The target is an HTH domain-containing protein from Staphylococcus.

Target sequence: MEKPERLLYIYTRLLNGKTISKEALSQKLQVNIRTIQRDISDINNFIYEDHEWHGLEGKVIYDTTIEKHRLKIDRYKFKNNKLLNLIFRMKDFTPVIH

Starting binder sequence: QSELEEAMDRFIAAYMMGFFNDKKAEEKLIKLIEKFLETEDPKERKKLKAEIMKEFRKALKKAAEKFAKSIEAAKKSQ

A model of the two together, with the target as the first chain:
Amino acid sequence: MEKPERLLYIYTRLLNGKTISKEALSQKLQVNIRTIQRDISDINNFIYEDHEWHGLEGKVIYDTTIEKHRLKIDRYKFKNNKLLNLIFRMKDFTPVIH
Amino acid sequence: QSELEEAMDRFIAAYMMGFFNDKKAEEKLIKLIEKFLETEDPKERKKLKAEIMKEFRKALKKAAEKFAKSIEAAKKSQ
């Protein structure tokens, strides 16, 4: 997985309330742990510098209780639009066809 | 199936954060998903799922490139 896709994968996982184990990601994505650590640092810097564009205030922290990284969200901007509503309906309300 | 669900989650996040800005691709996705929700034929639904997944993957690749550029720009303003 190349750096652009790796960065987006990590960030979207964090935005969905999931946690990050540097060791598990290093194995899954076949990059060394230092690369994952730098990716997390880069994402943290982006969150700090670009509040308006991405609409999020928060910080990636290391949670010692679970020994994993997670996103602590201070503020979350949410957009309601047609495409997102359709995607949510596709995810959650798709009828069973038989 | 878990691949489609993962792609949807990643696309939602990328779209909400403004990493995706392609109106033509957005309109195509709207039409495909509307058709998927209206169609009850299992064969057609499977075809539409595949087309939707293809569009999500293409959009996610483009969004990833934009996100990486934004990260690099943020590093330079430090």

All structures and binding effects described here are computed predictions rather than measurements.

## Step 1: binder positions 5 and 19

Q: Does changing glutamate 5 to histidine and phenylalanine 19 to glutamate weaken or strengthen the binder's predicted grip?

A: Neither, it is essentially unchanged. With or without these mutations, in the first helix and the following loop, the binder has no reliable placement on the target, so there are no contacts to compare. The starting design remains the baseline, the best so far.

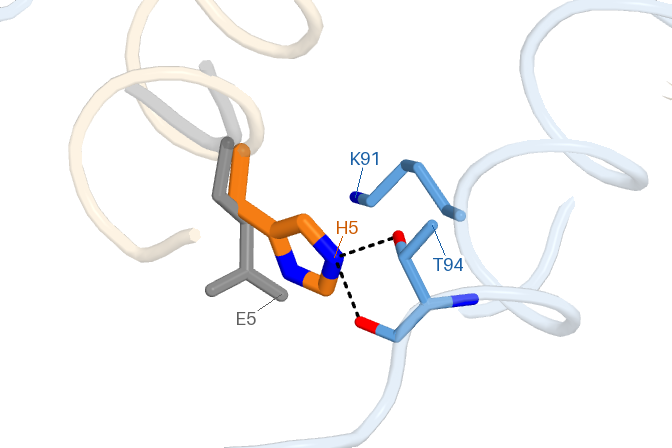
Glutamate 5 to histidine near target Lys91 and Thr94, with the old binder laid onto the new pose (old side chain gray, new one orange, target residues blue). These views use one predicted model apiece and draw its polar contacts as dashes; the text follows the consensus of the predictions, so the two can differ.

## Step 2: binder position 17

Q: After changing methionine 17 to glutamate, is the binder expected to attach better?

A: Yes, far better. A credible pose now emerges, in which this first-helix residue hydrogen-bonds to target Tyr11 and His54 and rests against both and Leu15. Glutamate accepts hydrogen bonds much more readily than methionine, which may help anchor the helix. This becomes the baseline.

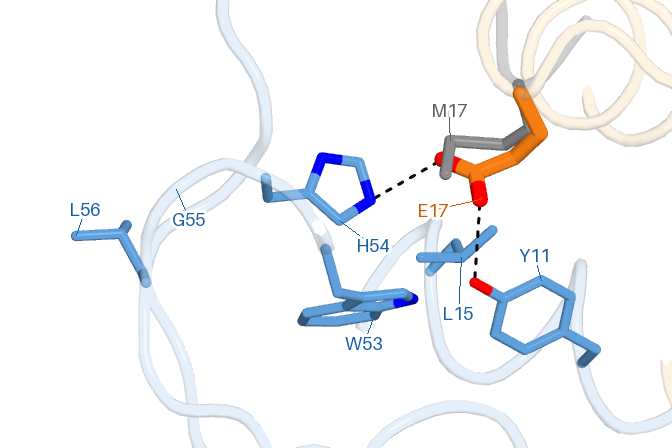
Methionine 17 to glutamate, with target Tyr11, Leu15 and His54.

## Step 3: binder position 71

Q: Does isoleucine 71 to arginine compromise predicted binding?

A: Yes, severely. Ile71, in the third helix, lies against target Asp42, Ile43 and Phe46, and with arginine the pose becomes uncertain. Despite the nearby aspartate, a long, charged side chain probably fits this largely hydrophobic spot poorly. Isoleucine stays.

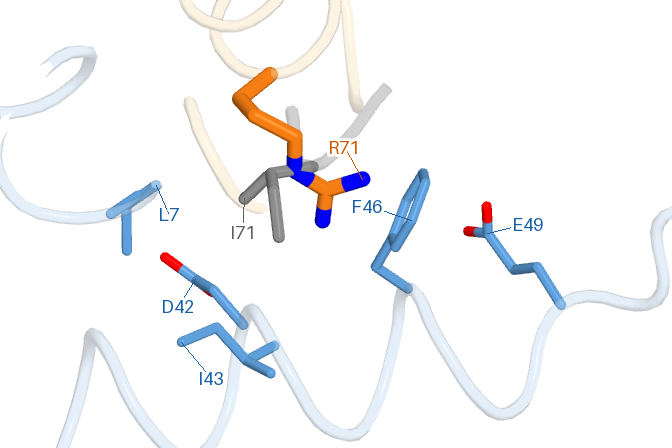
Isoleucine 71 to arginine, with target Asp42, Ile43 and Phe46.

## Step 4: binder position 75

Q: Can the lysine 75 to phenylalanine variant out-bind the baseline in the prediction?

A: No, it falls far short. Lys75, a helical turn beyond Ile71, forms a salt bridge with target Asp42, although it also sits near the like charge of target Lys3. Phenylalanine leaves no dependable pose, plausibly because an uncharged ring cannot pair with the aspartate. Lysine stays.

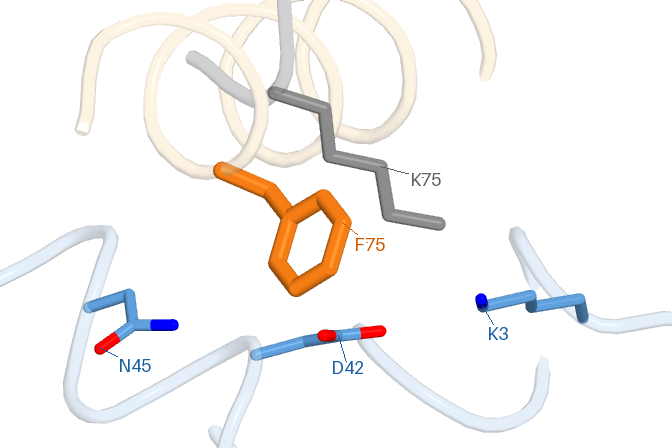
Lysine 75 to phenylalanine, with target Lys3, Asp42 and Asn45.

## Step 5: binder position 16

Q: Does methionine 16 to asparagine push the computed affinity up or down?

A: Up, by a large margin. In the first helix, Met16 simply leans on target Tyr76 and Phe78. Asparagine keeps the Phe78 contact and hydrogen-bonds to Tyr76 and the backbone of target Lys77 and Lys79. Its short amide, both donor and acceptor, seems well matched to this stretch of chain.

Nearby, binder Ile12, Tyr15 and Glu17 gain contacts with target Phe78, Leu83 and Tyr76, respectively. Asn16 joins the baseline.

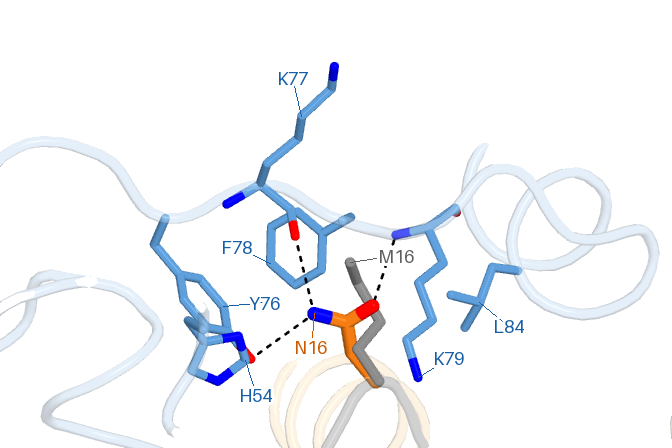
Methionine 16 to asparagine, with target Tyr76, Lys77, Phe78 and Lys79.

## Step 6: binder position 12

Q: Does isoleucine 12 to valine loosen or tighten the modelled grip?

A: Neither, to any real extent. Both side chains reach from the first helix to target Phe78, Leu84, Ile87 and Phe88, so this hydrophobic patch apparently tolerates one carbon fewer. The baseline keeps isoleucine.

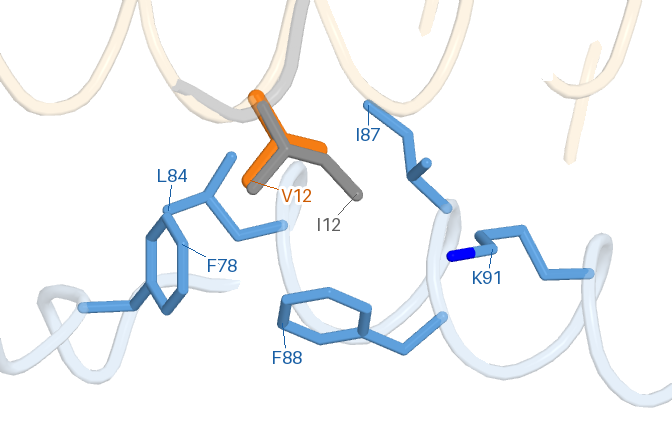
Isoleucine 12 to valine, with target Phe78, Leu84, Ile87 and Phe88.

## Step 7: binder position 70

Q: With serine 70 changed to arginine, is the binder predicted to attach better?

A: No, about as before. Arginine preserves this third-helix position's contact with target Phe46 and adds a salt bridge to target Asp50, while a few contacts shift elsewhere. Salt bridges exposed to water often contribute little, which may apply here. Serine stays.

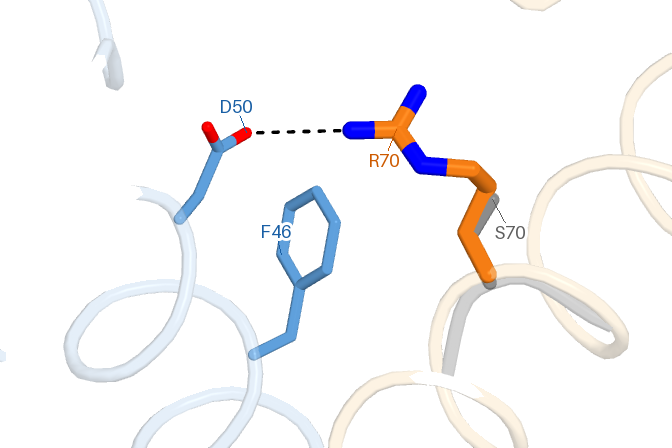
Serine 70 to arginine, with target Phe46 and Asp50.

## Step 8: binder positions 17 and 67

Q: Do glutamate 17 to serine and phenylalanine 67 to leucine together compromise predicted binding?

A: No, they improve it. Ser17 retains the hydrogen bond to target Tyr11 and bonds to His54 through backbone, but gives up glutamate's contacts with Leu15 and Tyr76. In the third helix, Leu67 still meets target Leu7, Leu8, Tyr11 and Phe46, losing Ile43.

Binder Phe19 and Leu60 gain contacts with target His54 and Leu8, respectively, while some others disappear. The smaller side chains may let the helices settle differently, but neither mutation can be credited alone. Both enter the baseline.

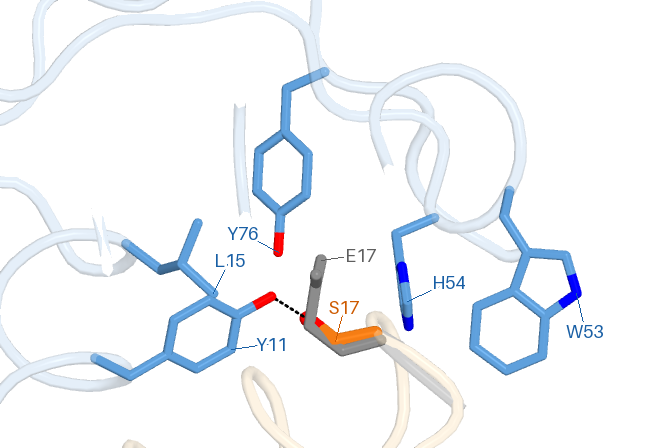
Glutamate 17 to serine, with target Tyr11, Leu15, His54 and Tyr76.

## Step 9: binder position 9

Q: Is the aspartate 9 to glutamate variant expected to out-bind the baseline?

A: No, it roughly ties. Either first-helix residue makes a backbone hydrogen bond with target Asn16 and a salt bridge with target Lys91. The longer glutamate also reaches target Lys18, with no evident benefit. Aspartate stays.

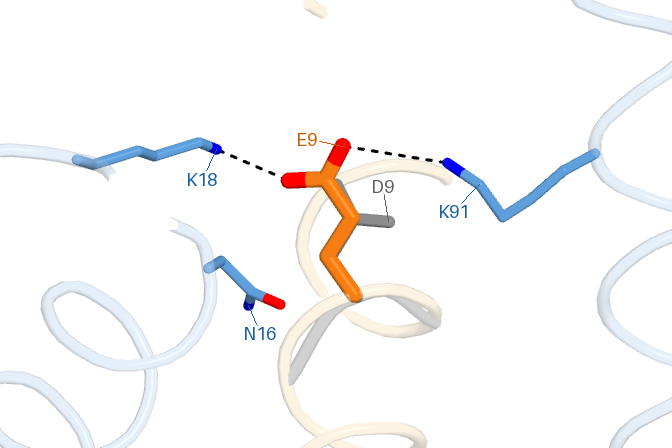
Aspartate 9 to glutamate, with target Asn16, Lys18 and Lys91.

## Step 10: binder position 16

Q: Which way does asparagine 16 to glutamate move the predicted affinity?

A: Sharply down. The hydrogen bonds to target Tyr76 and the Lys77 and Lys79 backbone vanish, and glutamate only grazes Lys77, Phe78 and Leu84. Binder Ile12, Tyr15 and Ser17 lose contacts too. Like methionine, glutamate is longer than asparagine and has no side-chain donor, suggesting that the site needs more than polarity. Asparagine stays.

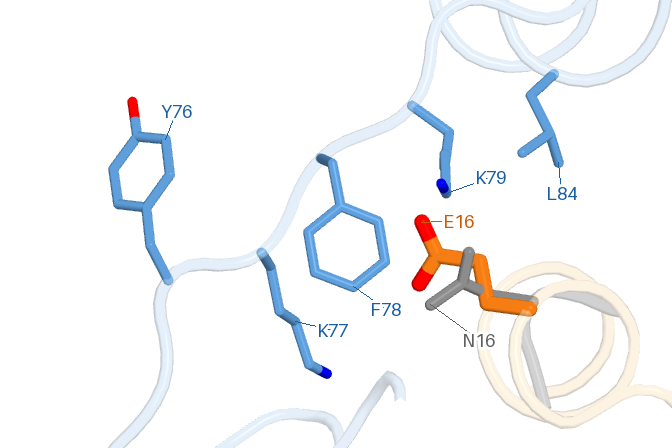
Asparagine 16 to glutamate, with target Tyr76, Lys77, Phe78 and Lys79.

## Step 11: binder position 60

Q: Does leucine 60 to tyrosine weaken or strengthen the computed grip?

A: It weakens it. Tyrosine keeps this third-helix contact with target Leu8, touches Glu5 and hydrogen-bonds to the Tyr9 backbone. However, binder Arg10 loses target Tyr9 and Thr12, and binder Asp9 loses its bond to target Asn16. The larger ring may nudge the first helix out of place. Leucine stays.

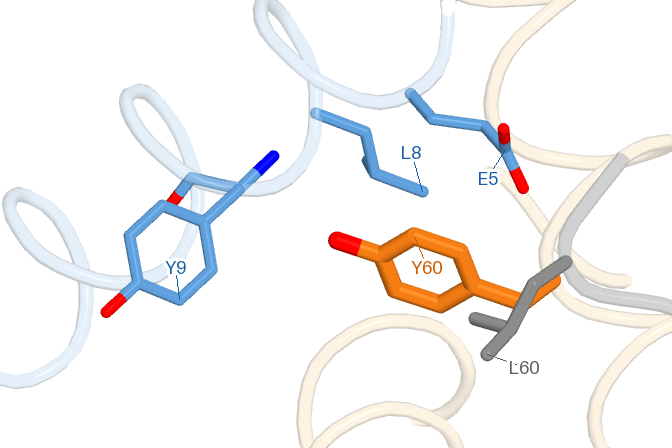
Leucine 60 to tyrosine, with target Glu5, Leu8 and Tyr9.

## Step 12: binder position 31

Q: After changing lysine 31 to glutamate, does the modelled binder attach better?

A: No, much as before. Neither residue at this second-helix position has lasting contact with the target, which probably explains why reversing the charge matters so little. Lysine stays.

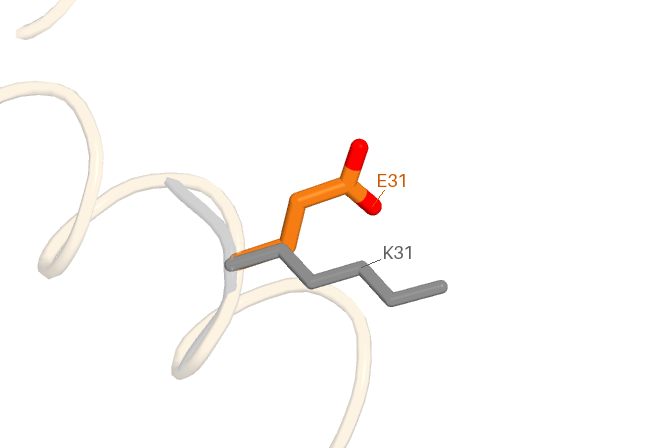
Lysine 31 to glutamate, with no target residue close enough to draw.

## Step 13: binder position 11

Q: Is phenylalanine 11 to tryptophan expected to compromise binding?

A: Yes, it is. Both rings touch target Leu83 and Ile87, but with tryptophan, binder Ile12, Tyr15 and Asn16 lose interactions with target Phe78, Leu83 and Tyr76, respectively. Although Tyr15 picks up target Lys79, the extra bulk seems to disturb how the first helix sits. Phenylalanine stays.

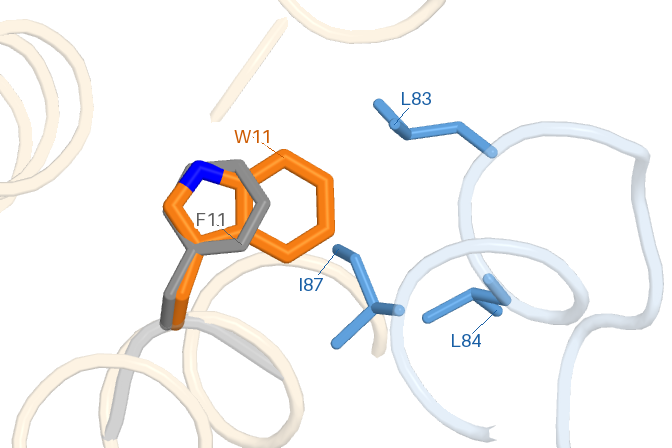
Phenylalanine 11 to tryptophan, with target Leu83, Leu84 and Ile87.

## Step 14: binder positions 13 and 75

Q: Can a variant with alanine 13 to glycine and lysine 75 to arginine out-bind the baseline in the prediction?

A: No, the two are about level. Ala13, in the first helix, sits against target Thr12 and Leu15, which glycine merely brushes. Arg75 loses lysine's packing against target Asp42 but preserves the salt bridge, consistent with positive charge being what matters there. Opposing effects could cancel, and neither mutation is kept.

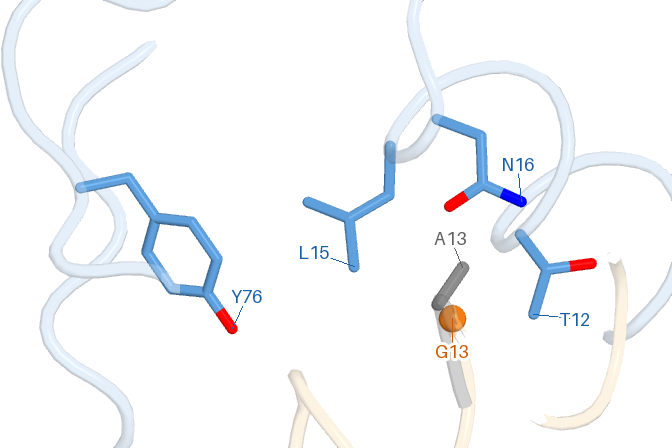
Alanine 13 to glycine, with target Thr12, Leu15 and Asn16.

## Step 15: binder position 33

Q: Does isoleucine 33 to valine raise or lower the computed affinity?

A: Neither, it seems. From the second helix, valine reaches target Leu86 and Met90 just as isoleucine does. Binder Asn16 loses its Tyr76 hydrogen bond and Lys79 packing on the target, so these may matter less than its bonds to the target backbone. Isoleucine stays.

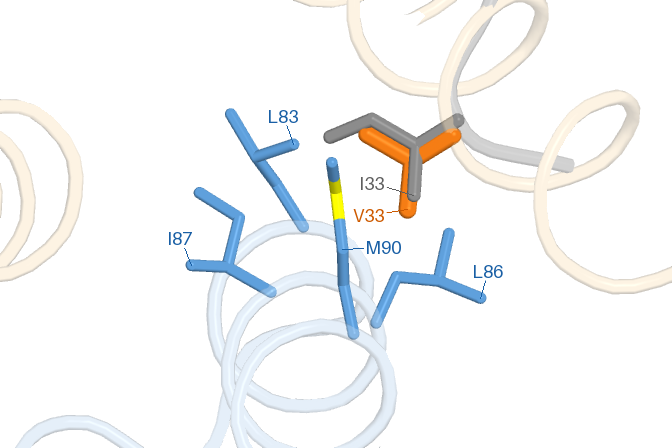
Isoleucine 33 to valine, with target Leu86 and Met90.

## Step 16: binder position 49

Q: Does lysine 49 to arginine weaken or strengthen the predicted grip?

A: Neither, it hardly changes. In the third helix, lysine only skims target Met90 and arginine only skims target Thr94, so little seems to depend on this position. Lysine stays.

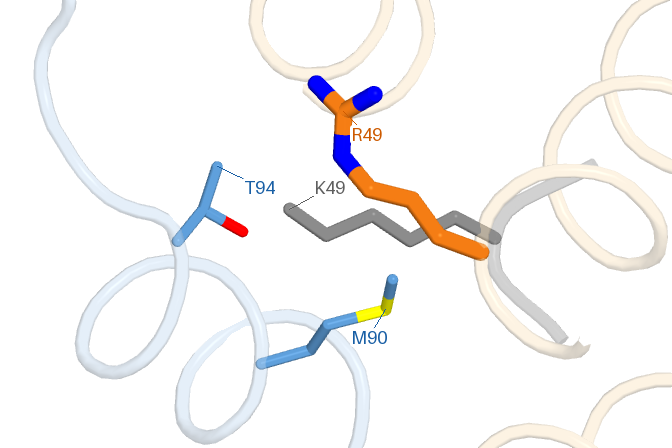
Lysine 49 to arginine, with target Met90 and Thr94.

## The resulting design

The best design comes from step 8 and carries methionine 16 to asparagine, methionine 17 to serine (by way of glutamate) and phenylalanine 67 to leucine. It is predicted to bind far better than the start, with a confidently modelled interface.

Final binder sequence: QSELEEAMDRFIAAYNSGFFNDKKAEEKLIKLIEKFLETEDPKERKKLKAEIMKEFRKALKKAAEKLAKSIEAAKKSQ

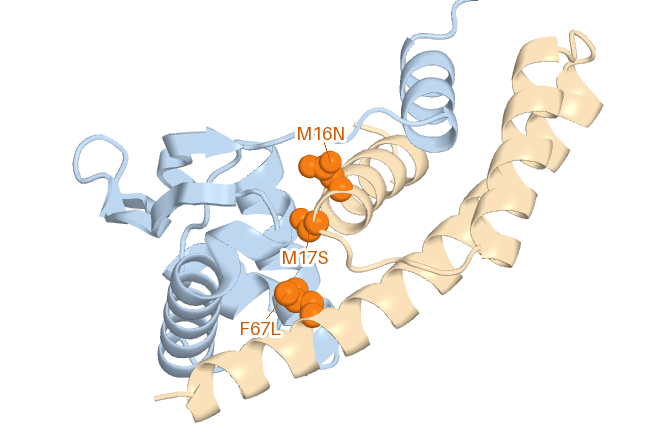
The whole final complex, with the target pale blue, the binder pale orange and side chains that differ from the start as orange spheres.

## What this target wants

The predictions favor polar anchors at the end of the binder's first helix: asparagine at 16, hydrogen-bonding to the backbone of target Lys77 and Lys79, and serine or glutamate at 17, bonding to target Tyr11 and His54.

They also favor hydrophobic side chains of moderate size on two surfaces. Binder Phe11, Ile12 and Ile33 cover the patch formed by target Phe78, Leu83, Leu84, Leu86, Ile87, Phe88 and Met90, with valine tolerated at 12 or 33. Binder Leu60, Leu67 and Ile71 cover target Leu7, Leu8, Tyr11 and Phe46. Beside them, binder position 75 appears to need a positive charge for target Asp42.

The predictions argue against methionine or glutamate at binder position 16, methionine at 17, arginine at 71, phenylalanine at 75, tryptophan at 11 and tyrosine at 60. Extra salt bridges from positions 9 and 70, and the swaps at 31 and 49, bring no clear computed gain.